The target was a phage protein, and the sequence used may represent a single domain of it.

Target sequence: MVSFHLKNFTKQFTYHKDRGTIQLSTDTDLESKMKFKFYYAKHKITDEFVSVEYSSDDEGMIYTRLGLSHWESDQPYFSTPEEITRLVNGHMNDHWNVILSDSLKEAINSNEMKIAEIEL

The binding site combined a hydrophobic patch, formed largely by strand residues, with a neighbouring loop and an acidic helix residue. A 63-residue minibinder engaged it through its second and third helices.

Starting binder sequence: SREEKKEAIRLFLEVKELLKKGASLELRLKMKEFVEKSGKFGRMLKQLQNEAINEFIKVKRAQ

Backbone model:
Amino acid sequence: MVSFHLKNFTKQFTYHKDRGTIQLSTDTDLESKMKFKFYYAKHKITDEFVSVEYSSDDEGMIYTRLGLSHWESDQPYFSTPEEITRLVNGHMNDHWNVILSDSLKEAINSNEMKIAEIEL
Amino acid sequence: SREEKKEAIRLFLEVKELLKKGASLELRLKMKEFVEKSGKFGRMLKQLQNEAINEFIKVKRAQ
């Protein structure tokens, strides 16, 4: 799903030889080693990102609606790098409940989309 | 299983509560647990994952 990278946790203790005490490493060190990578898609030219909106029909079926957006209030569509790669290449198989906007379809068909990531 | 889905939903609720408090190690650990356990359920929990990720990004950028 979302890529998660965790560096080695083996340096959990810091030894203070002054007075012979052992002291645990700080939480800040652990946080710097626990970085998330989130993958999404962007337009190569306009810098728009693929946004997602979820909707339901009268029968409760959930549809995933993908479009292009510049707006900070819109939610980027995050997924696995494999799924995002399939999306930008126009190969989103097995997604019968996924609806792409016309502008997104056009950008995909014109090879104008790329995979993007954010690391936090 | 139904119990695993309930656990993933419980983790989402814990993440939402931690997100209100801002960035912390506890938030990162709970996010990791939630992402790992919710990923088993495909599109069922995909909406909750995307919501949590977007809120986490907002919290980190406000830090």

In the starting design, binder helix 2 lay against target Met34 and Phe36. On helix 3, binder Ile53, Phe56 and Ile57 together covered target Phe36, Phe38, Phe78, Ile118 and Leu120, while binder Lys46, Asn50 and Asn54 made polar contacts along the loop. All structures and substitution effects described here were computed, and none was measured experimentally. Each design was compared with the current lead, initially the starting design.

## Design 1: position 49

Methionine in place of binder Gln49 gave a much poorer predicted binder. Gln49, on helix 3, had made no consistent contact with the target, and the variant could not be placed reliably on the site. The contacts therefore did not explain the loss, and the substitution was dropped.

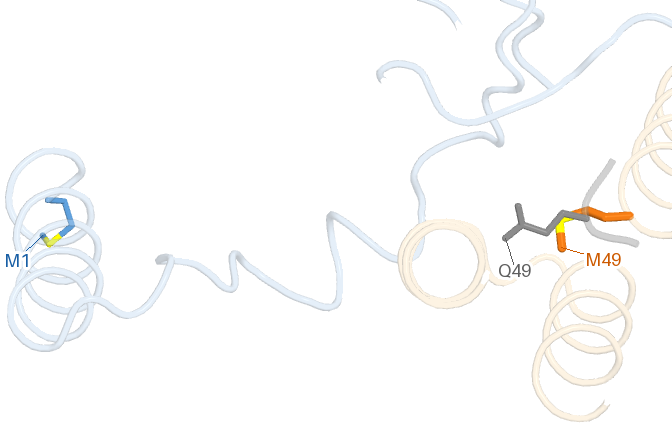
Methionine in place of binder Gln49 near target Met1, with the old side chain in gray, the new one in orange and target residues in blue. Each close-up shows one of several predicted models, with close polar atoms joined by dashes; some don't hold up in repeat predictions, and the text doesn't count them.

## Design 2: position 46

With leucine in place of binder Lys46, predicted affinity was far lower. This helix 3 lysine had rested against target Tyr77, hydrogen-bonded to Ser79 and formed a salt bridge with Glu83. Leucine can supply neither polar interaction, which may explain why no dependable binding mode emerged. Lysine was retained.

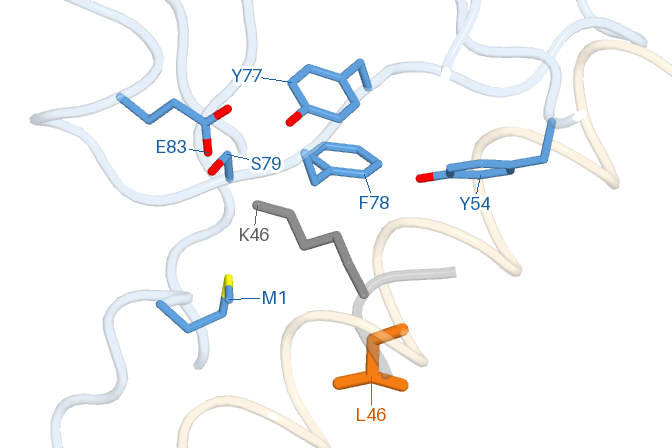
Leucine in place of binder Lys46, overlaid on the earlier design's pose, with target Tyr77, Ser79 and Glu83.

## Design 3: positions 35, 54 and 56

Isoleucine in place of each of binder Val35, Asn54 and Phe56 sharply lowered predicted affinity. Val35 had lacked a stable target contact, but Asn54 had touched target Gln75 and Phe78 and hydrogen-bonded to the Pro76 backbone, and Phe56 had lain against target Phe36 and Phe38. The variant's position was uncertain, and it was set aside. Loss of the amide or the aromatic ring could have contributed, although the effects were not separable.

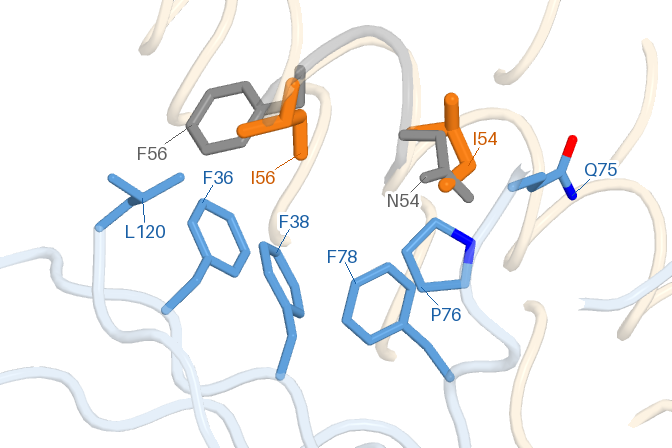
Isoleucine in place of binder Asn54 and Phe56, overlaid on the earlier design's pose, with target Phe36, Phe38, Gln75, Pro76 and Phe78.

## Design 4: positions 25, 36 and 57

A binder with glycine in place of Leu25, aspartate in place of Glu36 and leucine in place of Ile57 had much lower predicted affinity. Leu25 had contacted target Leu30, Glu36 had no regular partner, and Ile57 had nestled among target Phe38, Phe78, Ile118 and Leu120. No reliable complex was obtained. Glycine may have destabilised helix 2, or leucine may have fitted the patch differently. The starting design remained the current lead.

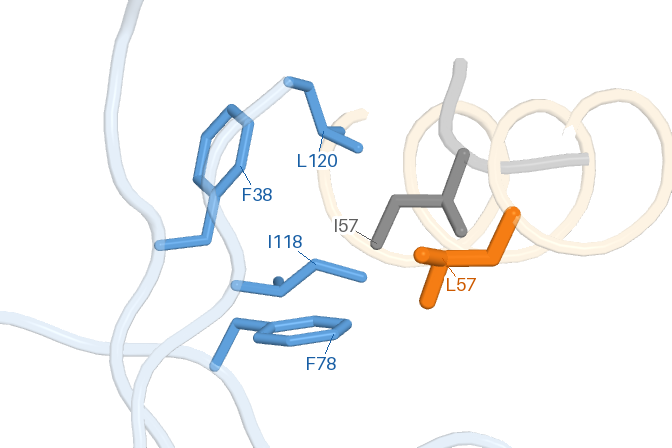
Leucine in place of binder Ile57, with target Phe38, Phe78, Ile118 and Leu120.

## Design 5: position 47

Proline in place of binder Gln47 gave a much better predicted binder. Both residues lay against target Tyr54, and elsewhere binder Arg43 gained a salt bridge with target Glu83. Proline often disrupts helices, but its compact ring can sit well against an aromatic face, and here it may also have adjusted the early part of helix 3. This design became the current lead.

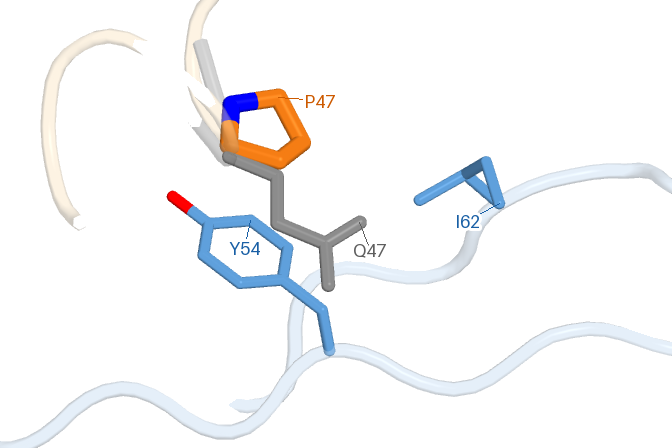
Proline in place of binder Gln47, with target Tyr54 and Ile62.

## Design 6: positions 29, 43 and 56

With lysine in place of binder Leu29, asparagine in place of Arg43 and leucine in place of Phe56, predicted affinity fell steeply. Position 29 still met target Met34. Asn43 only grazed target Glu83, whereas arginine had formed the salt bridge and also engaged target His95 and Val98. Leu56 contacted target Leu120 instead of Phe36 and Phe38, while binder Asn54 lost target Phe78 and binder Ile57 lost target Phe38. Thinner coverage of the aromatic patch was one plausible cause, and none of these substitutions was kept.

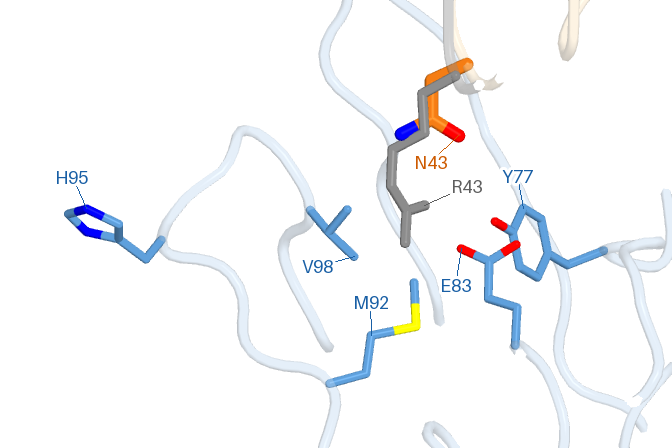
Asparagine in place of binder Arg43, with target Glu83, His95 and Val98.

## Design 7: position 28

Aspartate in place of binder Arg28 raised predicted affinity. The helix 2 arginine had touched target Glu31, Met34 and Phe36 and hydrogen-bonded to the backbones of Met34 and Leu120, whereas aspartate kept only the Phe36 contact. The contacts did not account for the gain, though immobilising a long, flexible side chain may have cost more than its bonds returned. Asp28 joined Pro47 in the current lead.

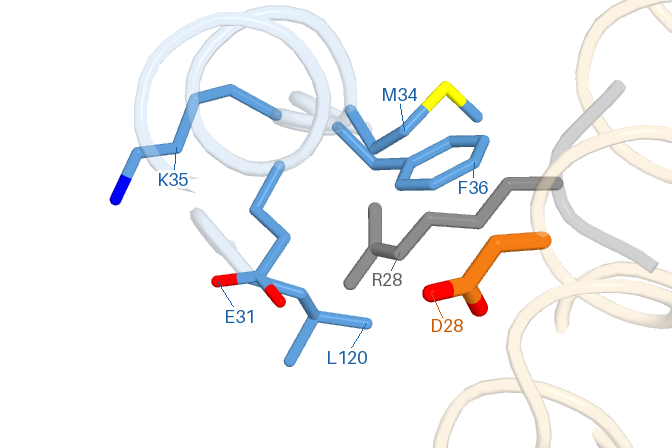
Aspartate in place of binder Arg28, with target Glu31, Met34, Phe36 and Leu120.

## Design 8: positions 32, 50 and 53

Arginine in place of binder Lys32, tyrosine in place of Asn50 and glutamate in place of Ile53 produced a far poorer predicted binder. Lys32 had lain along target Met34 and Phe36. Asn50 had hydrogen-bonded to target Tyr54 and the Phe78 backbone, and Ile53 had sat against target Phe38 and Phe78. The variant had no well-defined placement and was discarded. A charge facing aromatic rings, or a bulky ring replacing a small amide, might each have been responsible.

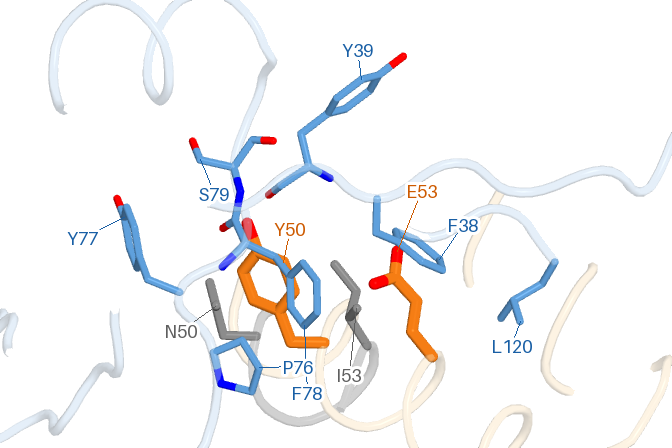
Tyrosine in place of binder Asn50 and glutamate in place of Ile53, overlaid on the earlier design's pose, with target Phe38, Pro76 and Phe78.

## Design 9: position 56

With tyrosine in place of binder Phe56, predicted affinity was lower. The ring still met target Phe36, Phe38 and Leu120, although binder Asp28 lost its contact with target Phe36. The added hydroxyl was probably ill suited to these nonpolar surroundings, and phenylalanine stayed.

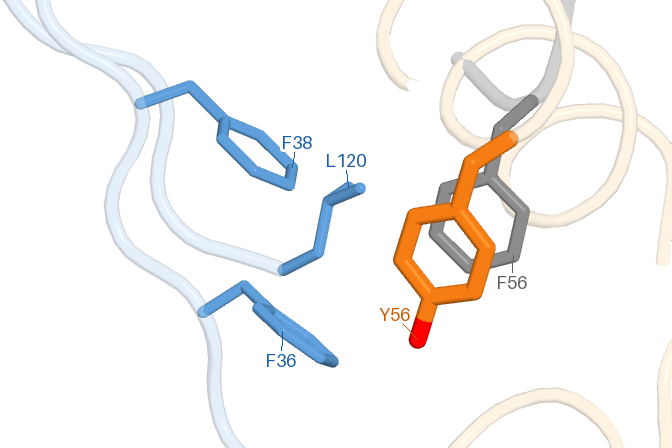
Tyrosine in place of binder Phe56, with target Phe36, Phe38 and Leu120.

## Design 10: position 43

Phenylalanine in place of binder Arg43 left predicted affinity essentially unchanged. In the current lead, arginine hydrogen-bonded to target His95 and lay against His95 and Val98, whereas phenylalanine merely brushed His95. Those contacts thus appeared to contribute little. The current lead kept Arg43.

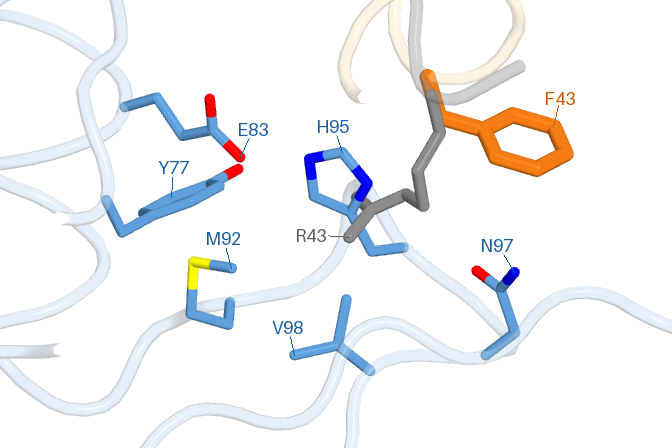
Phenylalanine in place of binder Arg43, with target Glu83, His95 and Val98.

## Design 11: position 56

Isoleucine in place of binder Phe56, this time alone, made a much poorer predicted binder. Isoleucine still reached target Phe38 but lost Phe36 and Leu120. Hydrophobicity alone seemed insufficient, presumably because a short, branched side chain could not span the surface covered by a phenyl ring. Phe56 was again retained.

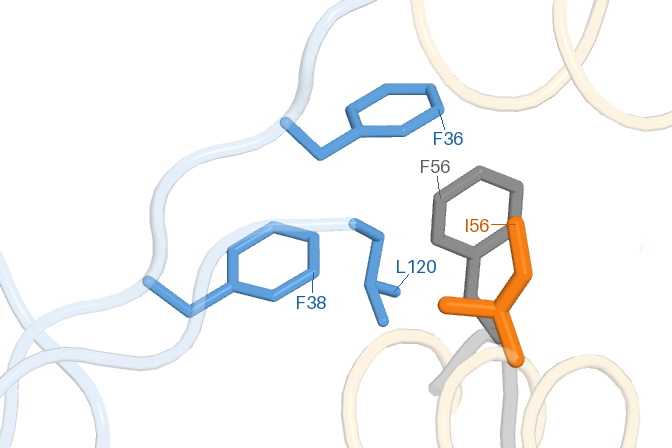
Isoleucine in place of binder Phe56, with target Phe36, Phe38 and Leu120.

## Design 12: positions 28, 43 and 47

Glutamate in place of both binder Asp28 and Arg43, with histidine in place of Pro47, lowered predicted affinity. Glu28 reached target Met34 as well as Phe36, Glu43 kept target His95 but lost Val98, and His47 touched target Ile62 in addition to Tyr54. The binder also shifted on the site. The new contacts may have come at the expense of overall fit, but no single substitution could be blamed, and none was adopted.

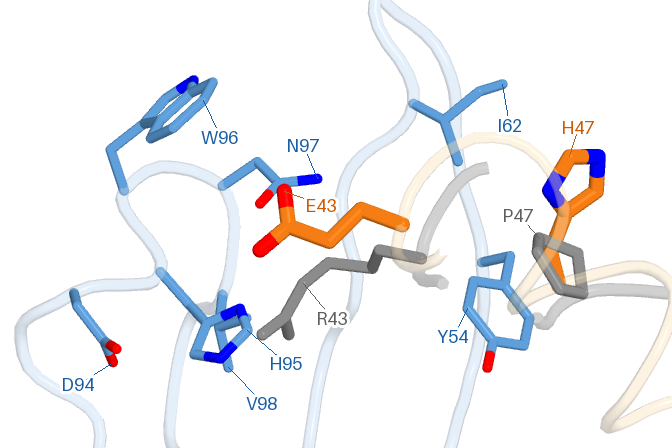
Glutamate in place of binder Arg43 and histidine in place of Pro47, with target Tyr54, Ile62, His95 and Val98.

## Design 13: positions 32, 35 and 54

Methionine in place of binder Lys32, leucine in place of Val35 and tyrosine in place of Asn54 yielded a better predicted binder. Met32 kept target Met34 and Phe36 and added Phe9, while Leu35 came into slight contact with target Phe38. Binder Tyr54 retained target Gln75, exchanged Phe78 for Pro76 and hydrogen-bonded to the Glu72 backbone.

The binder also moved. Its Lys46 settled against target Ser79, and its Asn50 gave up a hydrogen bond to target Tyr54 while gaining packing and a hydrogen bond with target Gln75. Broader nonpolar coverage and a longer reach along the loop could both have helped. All three substitutions entered the current lead.

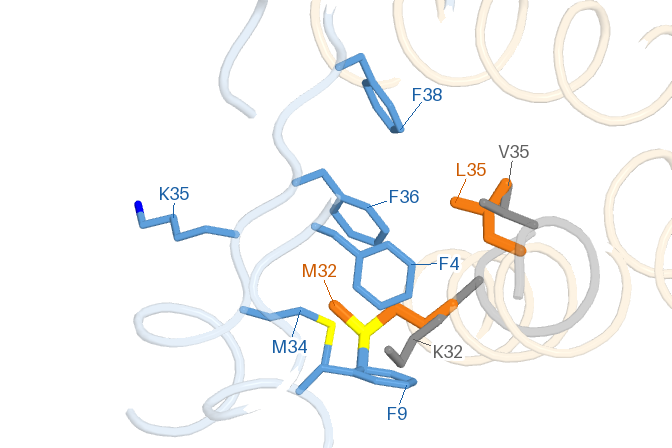
Methionine in place of binder Lys32 and leucine in place of Val35, with target Phe9, Met34, Phe36 and Phe38.

## Design 14: positions 44, 57 and 61

With tyrosine in place of binder Met44, leucine in place of Ile57 and proline in place of Arg61, predicted affinity declined. Position 44 made no lasting target contact in either form. Leu57 kept target Phe38, Phe78 and Ile118 and added Leu120. Pro61 lost the arginine's contact with target Ile118 and only skimmed Leu120, from which binder Lys60 disengaged. Proline may have distorted the end of helix 3, although its effect was not isolated. The current lead stood.

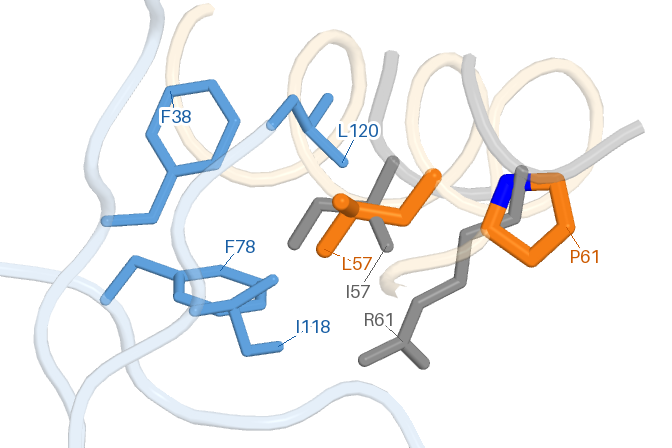
Leucine in place of binder Ile57 and proline in place of Arg61, with target Phe38, Phe78, Ile118 and Leu120.

## Design 15: position 32

Aspartate in place of binder Met32 gave a comparable predicted binder. Aspartate still touched target Phe9 but no longer Met34 or Phe36. Tolerance of so different a residue suggested that methionine's packing was not essential to the gain in design 13. Met32 stayed in the current lead.

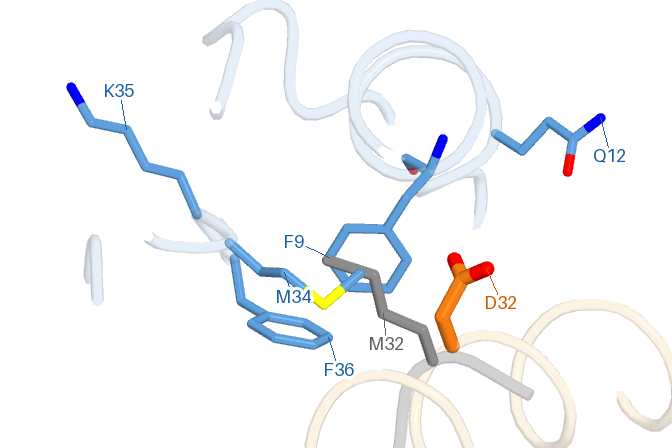
Aspartate in place of binder Met32, with target Phe9, Met34 and Phe36.

## Design 16: positions 43, 47 and 51

Glutamate in place of binder Arg43, lysine in place of Pro47 and tyrosine in place of Glu51 greatly reduced predicted affinity. In the current lead, Arg43 only grazed target Asn97, Pro47 rested on target Tyr54, and the backbone of Glu51 hydrogen-bonded to target Gln75. The variant could not be positioned with confidence and was dropped. Given design 5, removing the proline was a plausible but unproven cause.

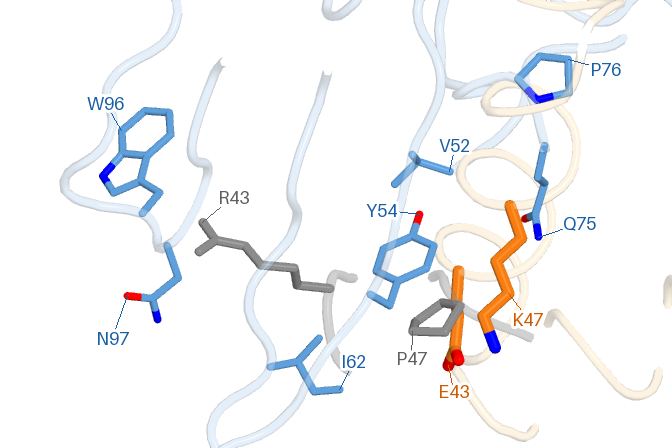
Glutamate in place of binder Arg43 and lysine in place of Pro47, overlaid on the earlier design's pose, with target Tyr54, Ile62, Gln75 and Asn97.

## Design 17: positions 51, 56 and 60

The design with leucine in place of binder Glu51, aspartate in place of Phe56 and phenylalanine in place of Lys60 was a far poorer predicted binder. Glu51 had bonded through its backbone to target Gln75, Phe56 had covered target Phe36, Phe38 and Leu120, and Lys60 had also met Leu120. No trustworthy arrangement was found, and the design was not kept. A small charged residue at position 56 probably suited the patch poorly, though the other substitutions may have contributed.

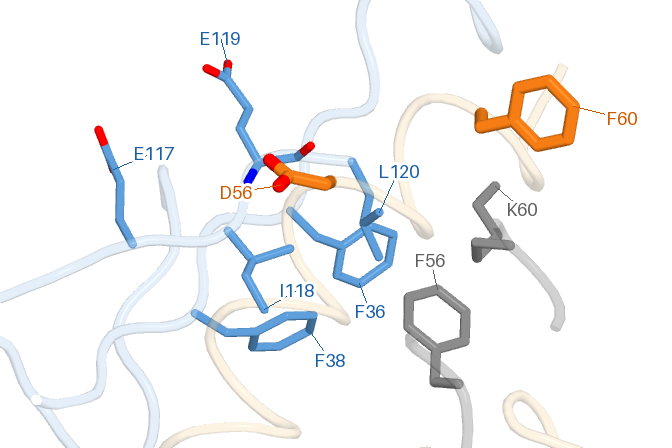
Aspartate in place of binder Phe56 and phenylalanine in place of Lys60, overlaid on the earlier design's pose, with target Phe36, Phe38, Ile118 and Leu120.

## Design 18: positions 25, 32 and 61

With serine in place of binder Leu25, tyrosine in place of Met32 and glutamate in place of Arg61, predicted affinity was about the same. Ser25 lost faint contacts with target Glu31 and Met34. Tyr32 left target Phe9 and Met34 and scarcely reached Phe36, Glu61 lost target Ile118, and binder Asp28 parted from target Met34. These contacts appeared dispensable, and the current lead was unchanged.

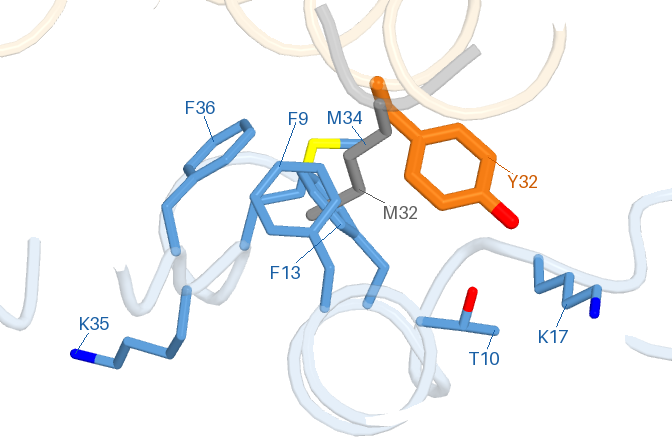
Tyrosine in place of binder Met32, with target Phe9, Met34 and Phe36.

## Overall result

Design 13 was the best overall and a far better predicted binder than the start, with a confidently modelled interface. It differed from the start by Asp28, Met32, Leu35, Pro47 and Tyr54.

Final binder sequence: SREEKKEAIRLFLEVKELLKKGASLELDLKMMEFLEKSGKFGRMLKPLQNEAIYEFIKVKRAQ

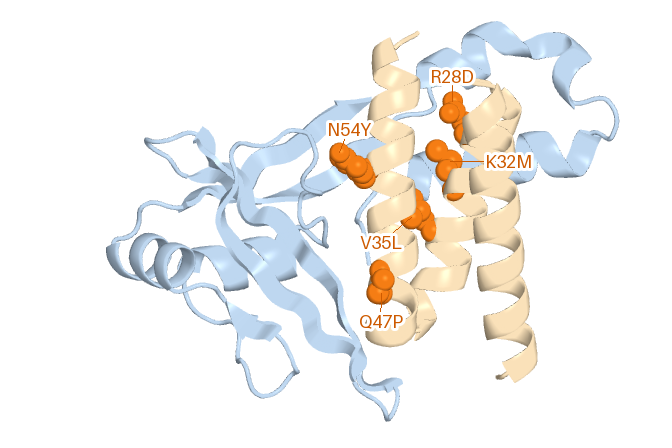
The whole final complex, with the target in pale blue, the binder in pale orange and side chains that differ from the start as orange spheres.

The predictions favored an interface carried mainly by binder helix 3, with nonpolar Ile53, Phe56 and Ile57 covering target Phe36, Phe38, Phe78, Ile118 and Leu120. Phenylalanine was preferred at position 56 over both tyrosine and isoleucine. Single substitutions also supported lysine at binder position 46, facing target Ser79 and Glu83, proline at 47, against target Tyr54, and aspartate over arginine at 28. Support for binder Ile53 and Ile57, and for the hydrogen-bonding Asn50 and Tyr54 along the target loop, rested only on contacts and combined substitutions. Binder positions 25, 32, 43 and 61 tolerated some very different side chains.

The predictions argued against smaller or more polar residues at binder position 56, leucine at 46 and, for reasons the contacts did not reveal, methionine at 49. More tentatively, they disfavored charge at 53, bulk at 50 and proline near the end of helix 3.